# Editing a minibinder against competence protein ComG

The target is competence protein ComG from Bacillaceae.

Target sequence: MMSVLFSAFLLHQIENYRLEKLFYHESDQQLELEVMMKYTWDTIHEELKEEKHVLTADIVFPTGNALVTTRDLGPEVEIIIVCSTQKGREYKATILYDKENYKVRAWYETI

Starting binder sequence: NSPISEIIAQIKKQLEIYKKMLEIFKKMLAEVPDDDPIAKFLAKRIIDWLEEYIKELEEMLEILEEMEEAQ

This is the structural model for those sequences.
């Protein structure tokens, strides 16, 4: 009798707390955005090292998409990557890349 | 026992996925060339988040398994 009531009480407390944390982890879109950003940057960076033309692109993922735009600034190129989830959460980064030295000069993240 | 067992099974499935992702990104970090600090930074941040998620899920799983055994 007492152990059944004790177990029911513990289950209720844990369900209220742990189920909220479980749902939070299942709906956390930030990890999805970071994985999309990493893949997109790796792809663009390889193209830059090979001196290919990096074009405006829309890269489609199961979790969303990444829009890449570039602007040639002469000795540098500006690359803007906007990752979006299917629910509309966004992550934007701007990269200034030195074409002559094959190096990133700056990385800016925006809200 | 179905509700607790179902939650445990879902957590174990998520743990398997996150642990495989963690292995992949740890290999990626080890292979990042010295001239790509962005790739290194992103890989480290992803690894940190995966480790945090895994730790939280393992703690939750431990509690749920104790509850299941106490039934």
């Amino acid at each position: 009798m007492m152990s059944v009531l004790f177990s029911a009480f513990l289950l209720h407390q844990i369900e209220n707390y742990r189920l909220e944390k479980l749902f939070y982890h299942e709906s956390d879109q930030q990890l999805e955005l970071e994985v999309m950003m990493k893949y997109t940057w790796d792809t663009i960076h390889e193209e830059l090292k090979e001196e290919k033309h990096v074009l405006t692109a829309d890269i489609v993922f199961p979790t969303g998409n990444a829009l890449v735009t570039t602007r040639d600034l002469g000795p540098e190129v500006e690359i803007i990557i906007v990752c979006s989830t299917q629910k509309g959460r966004e992550y934007k980064a701007t990269i200034l890349y030195d074409k002559e030295n094959y190096k990133v000069r700056a990385w800016y993240e925006t809200i | 026992n179905s509700p607790i067992s179902e939650i445990i099974a879902q957590i174990k499935k998520q743990l398997e996925i996150y642990k495989k992702m963690l292995e992949i990104f740890k290999k990626m970090l080890a292979e990042v060339p010295d001239d790509d600090p962005i790739a290194k930074f992103l890989a480290k941040r992803i690894i940190d988040w995966l480790e945090e998620y895994i730790k939280e899920l393992e703690e939750m799983l431990e509690i749920l398994e104790e509850m299941e055994e106490a039934q």

None of these binders has been made or tested; all structures and binding effects are predictions.

## Design 1: tyrosine in place of Asp36

The starting binder has no reliable docking position, so its loop residue Asp36 has no assignable contacts. With tyrosine here, predicted binding moves downward. The edited binder cannot be placed either, and the start remains the working design.

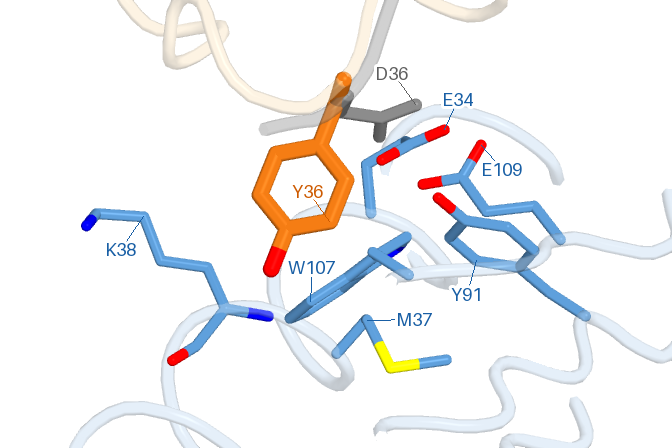
Tyrosine (orange) in place of Asp36 (gray, old binder overlaid), with target residues including Lys38 and Trp107 in blue. In every panel, a dashed line is a polar contact in that particular model; only those that persist from model to model count as bonds in the text.

## Design 2: arginine in place of Phe41

Phe41 sits in the binder's second helix, its partners unknown. If you put arginine here, predicted binding goes down. An aromatic ring gives way to a positive charge, but no dependable pose shows why that matters.

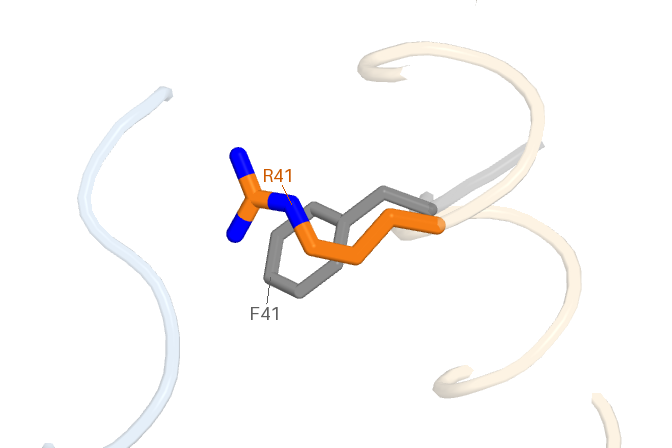
Arginine in place of Phe41, with no target residue nearby.

## Design 3: leucine in place of Ile46

Binder Ile46, also in the second helix, has no established contacts. Leucine here weakens modelled binding. The edit only moves a side-chain branch, and the uncertain docking leaves the loss unexplained.

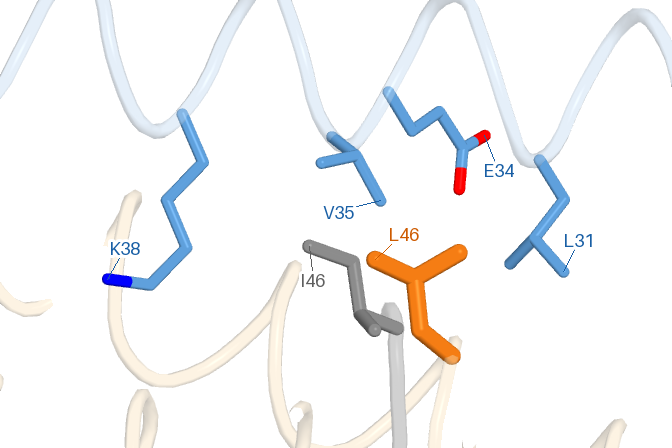
Leucine in place of Ile46, beside target Leu31, Glu34, Val35 and Lys38.

## Design 4: asparagine in place of Asp36

This edit returns to the binder's loop aspartate, whose partners are undefined. The predicted direction for binding is downward, again without a trustworthy pose. Asparagine is similar in size but neutral, so the charge may matter.

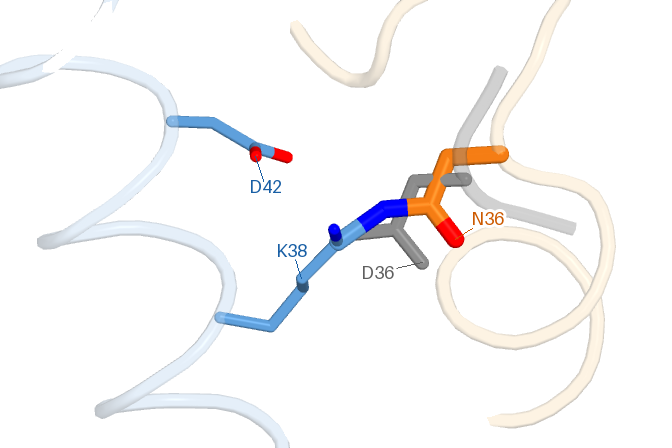
Asparagine in place of Asp36, near target Lys38 and Asp42.

## Design 5: leucine in place of Trp49

Trp49 is a bulky residue in the binder's second helix, with no assignable partner. If you trim it to leucine, computed binding goes down. Docking stays unresolved, and the working design keeps tryptophan.

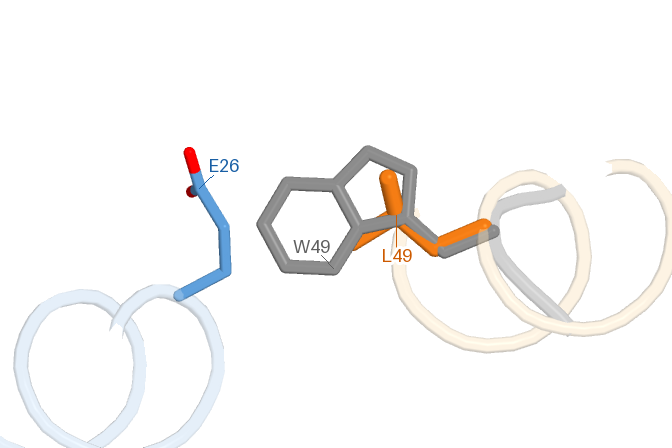
Leucine in place of Trp49, near target Glu26.

## Design 6: serine in place of Gln10

Gln10 lies in the binder's first helix, its contacts unknown. The shorter, still polar serine leaves predicted binding about as it is. No clear pose emerges, and the edit is not kept.

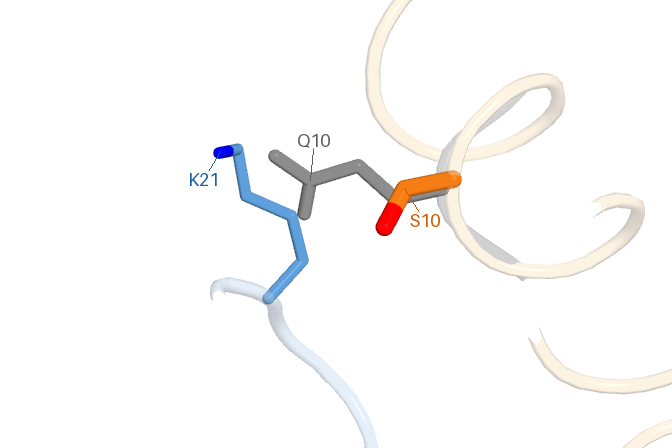
Serine in place of Gln10, near target Lys21.

## Design 7: valine in place of Ile38

Binder Ile38, early in the second helix, has no defined contacts. With valine, predicted binding shows essentially no movement. Docking remains uncertain, though valine plausibly preserves the branched, hydrophobic character. Isoleucine stays.

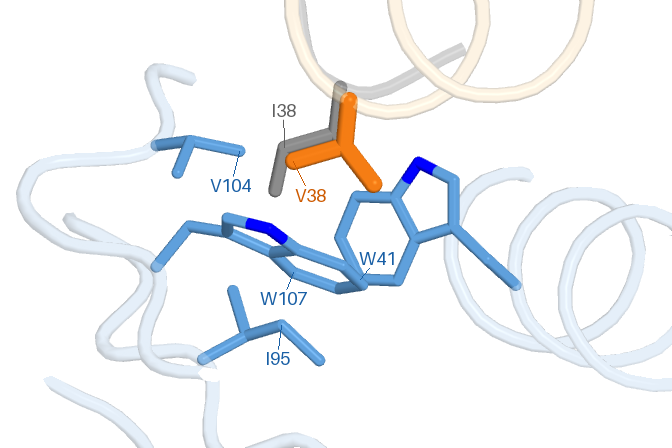
Valine in place of Ile38, among target Trp41, Ile95, Val104 and Trp107.

## Design 8: tyrosine in place of Ile38

The same binder isoleucine now gives way to a large aromatic side chain. If you make this edit, expected binding goes down. There are no reliable contacts to inspect, but the position may favor something compact.

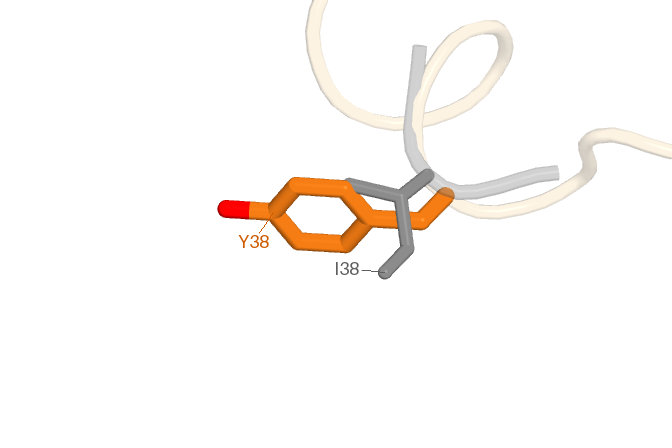
Tyrosine in place of Ile38, with no target residue in range.

## Design 9: tyrosine in place of Asp35

Asp35 is another acidic residue in the binder's loop without known partners. Tyrosine here weakens predicted binding. The binder still cannot be placed with confidence, so the cause is open.

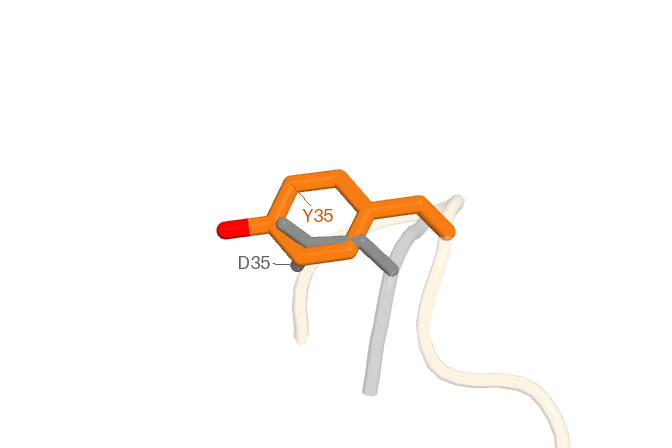
Tyrosine in place of Asp35, with no target residue close by.

## Design 10: lysine in place of Ile11

Ile11, in the binder's first helix, has no assignable target contact. Lysine sends modelled binding downward. Docking is again uncertain; one possibility is that a charge disturbs packing between the binder's helices.

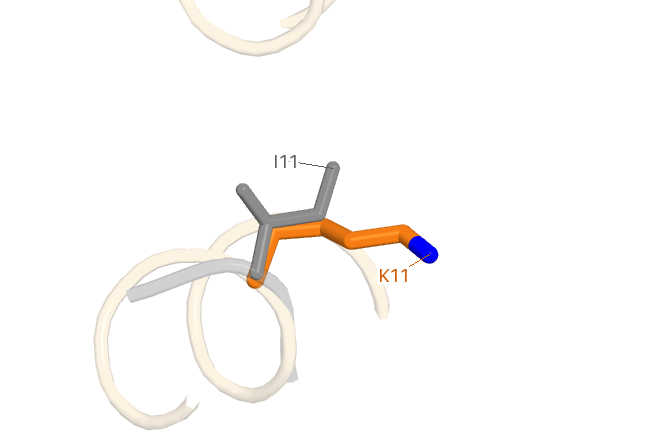
Lysine in place of Ile11, with no target residue near enough to draw.

## Design 11: asparagine in place of Ile38

Binder Ile38, its partners still undefined, becomes polar. If you put asparagine here, predicted binding goes down, with no settled pose. Together with valine and tyrosine, this suggests a preference for a modestly sized aliphatic side chain.

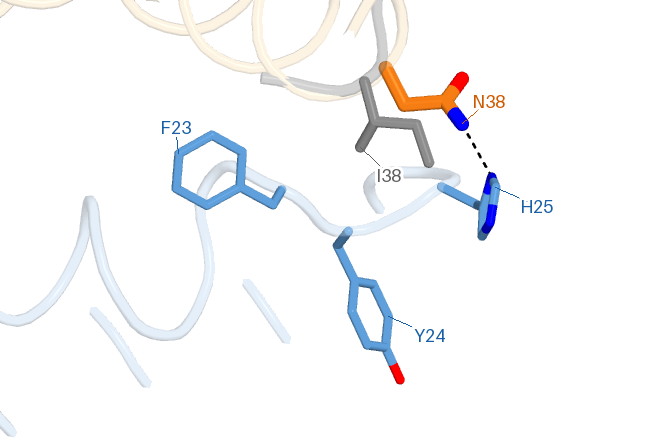
Asparagine in place of Ile38, near target Phe23, Tyr24 and His25.

## Design 12: methionine in place of Asp36

Binder Asp36, still without assigned contacts, becomes flexible and hydrophobic. Methionine weakens computed binding and yields no reliable pose. Like tyrosine and asparagine, it removes the negative charge, which may be the shared cost. The working design is still the start.

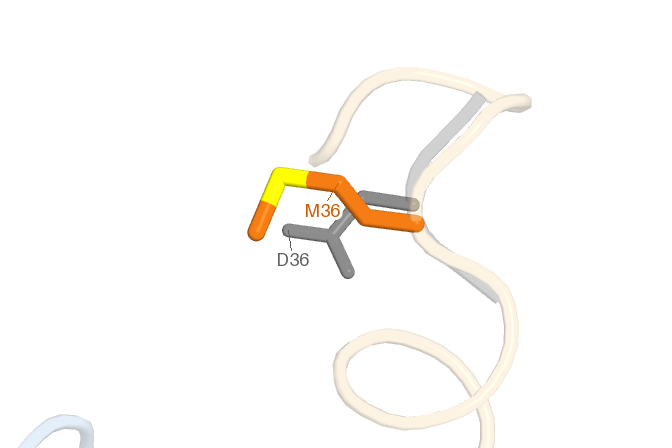
Methionine in place of Asp36, with no target residue nearby.

## Design 13: aspartate in place of Ala43

Ala43 is a small residue in the binder's second helix, with no identifiable partner. With aspartate, predicted binding moves sharply upward, and this becomes the working design.

The binder now docks in a credible position, with Asp43 resting against target Lys38 and forming a salt bridge to it. Alanine's methyl group cannot pair with a charged amine as a carboxylate can. The new pairing probably helps fix where the helix lies on the target.

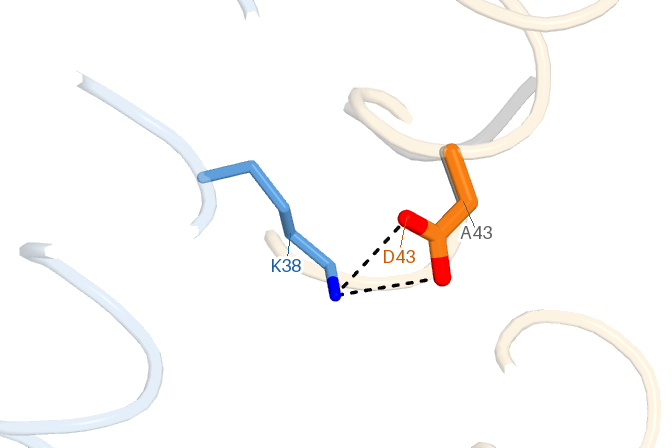
Aspartate in place of Ala43, beside target Lys38.

## Design 14: arginine in place of Glu59

Glu59, in the binder's second helix, only grazes target Arg18. If you reverse its charge with arginine, predicted binding goes down.

Arg59 finds no lasting target contact, and the binder shifts, bringing its Phe41 against target Glu109. Repulsion from target Arg18 may replace a weak attraction, since charges act even without close packing. Glutamate stays.

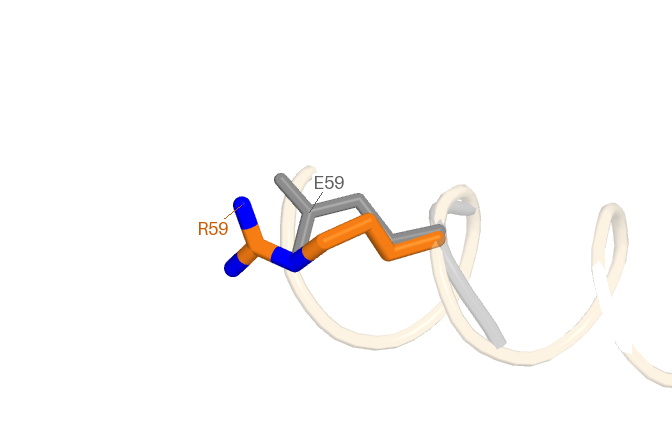
Arginine in place of Glu59, with no target residue in range.

## Design 15: leucine in place of Trp49, alongside Asp43

In the working design, binder Trp49 lies against target Gln30. Leucine here strengthens predicted binding and is carried forward.

Leu49 touches the same glutamine, so the contacts do not explain the gain. The identical edit is unfavorable in Design 5, before Asp43 is present. Its value seems to depend on context, perhaps because the smaller side chain helps only once the binder is seated.

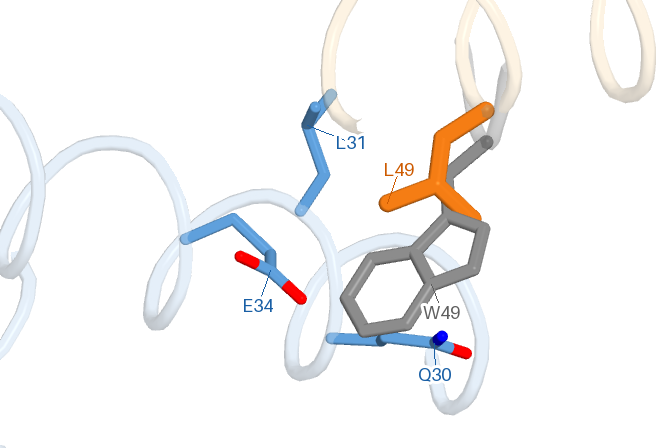
Leucine in place of Trp49, beside target Gln30, Leu31 and Glu34.

## Design 16: glutamate in place of Pro33

Pro33, in the binder's loop, makes no consistent target contact. With glutamate, predicted binding is about level, and the edit is not kept.

Glu33 also lacks a stable partner. The binder shifts, so that its Glu56 touches and hydrogen-bonds to target Tyr24 while its Leu57 leaves target Leu22. These changes may offset each other.

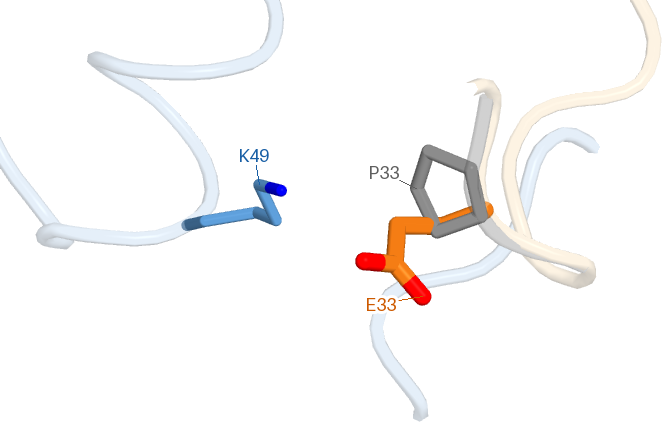
Glutamate in place of Pro33, near target Lys49.

## Design 17: phenylalanine in place of Leu42

Leu42, in the binder's second helix, nestles against target Met37, Lys38 and Trp107. If you enlarge it to phenylalanine, predicted binding falls steeply.

The ring keeps those neighbors and adds target Tyr91, while binder Phe25 and Met28 reach target Lys38. However, binder Arg45 loses its packing against target Glu34, and binder Leu57 loses target Leu22. The ring is probably too bulky to fit without disturbing the rest of the interface. Leucine stays.

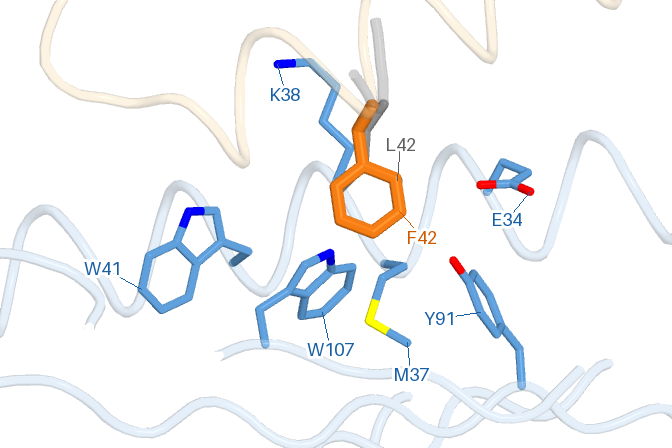
Phenylalanine in place of Leu42, among target residues including Met37, Lys38, Tyr91 and Trp107.

## Design 18: serine in place of Asn1

Asn1, at the binder's amino terminus, has no persistent target contact. Serine leaves modelled binding much as it is. It does not engage the target either, which likely explains the indifference, and it is not adopted.

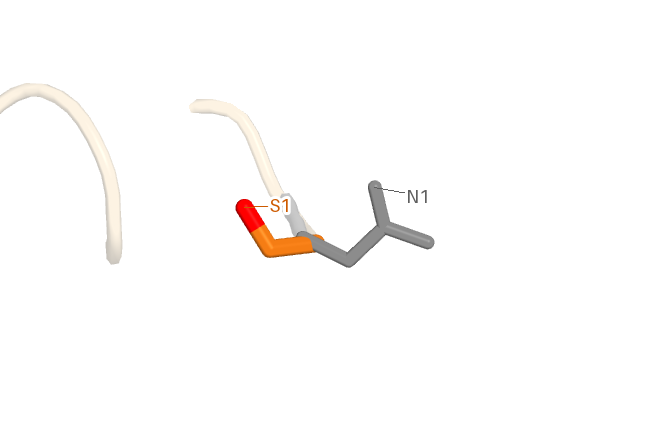
Serine in place of Asn1, with no target residue close by.

## Design 19: proline in place of Leu64

Leu64, late in the binder's second helix, leans on target Glu15. With proline, predicted binding shows no clear movement, and the edit is not kept.

Pro64 holds no regular contact with the target. Proline usually disrupts helices, but this near the chain's end, both the distortion and the lost contact may cost little.

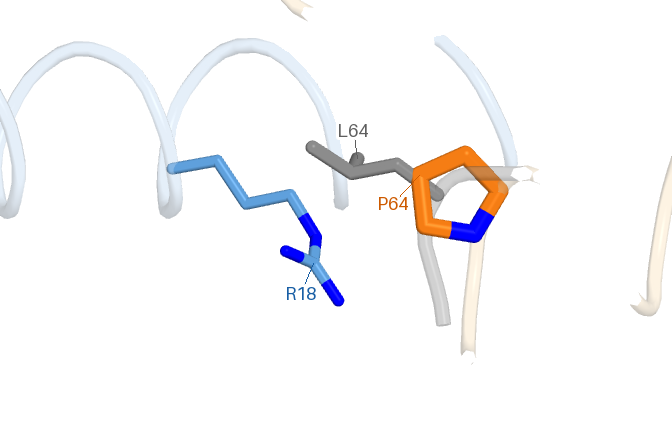
Proline in place of Leu64, near target Arg18.

## The resulting design and what ComG favors

The best design overall is Design 15, with aspartate in place of Ala43 and leucine in place of Trp49. It is predicted to bind far better than the start, through a confidently modelled interface.

Final binder sequence: NSPISEIIAQIKKQLEIYKKMLEIFKKMLAEVPDDDPIAKFLDKRIIDLLEEYIKELEEMLEILEEMEEAQ

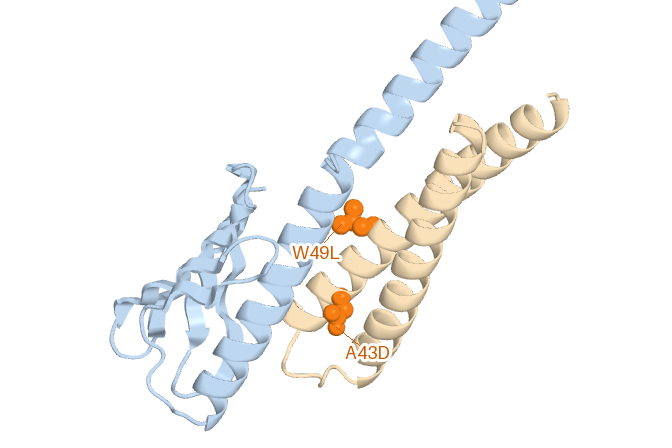
The whole complex, with the target pale blue, the binder pale orange and the binder's edited Asp43 and Leu49 as orange spheres.

The predictions favor a hydrophobic face carried mainly by the binder's second helix. Binder Ile38 sits among target Trp41, Ile95, Val104 and Trp107; binder Leu42 meets target Met37, Lys38 and Trp107; and binder Ile46 lies along target Glu34, Val35 and Lys38. Medium-sized aliphatic side chains appear to suit these sites. Binder Met21, Leu50 and Tyr53 gather around target Leu31, though no edit probes them. With Asp43 present, leucine is favored over tryptophan at binder position 49.

Around this face, the predictions favor complementary polar groups, above all binder Asp43 opposite target Lys38. Binder Arg45 forms salt bridges with target Glu34 and Glu109. Binder Asp36 hydrogen-bonds to target Trp41 and His45, which may explain why it is preferred despite the like charge of nearby target Asp42.

The predictions argue against extra bulk at binder position 42 and a positive charge at 59. Less securely, because the starting binder has no reliable pose, they disfavor tyrosine or asparagine at binder position 38, leucine at 46, positive charges at 11 or 41, and losing the loop aspartates at 35 or 36.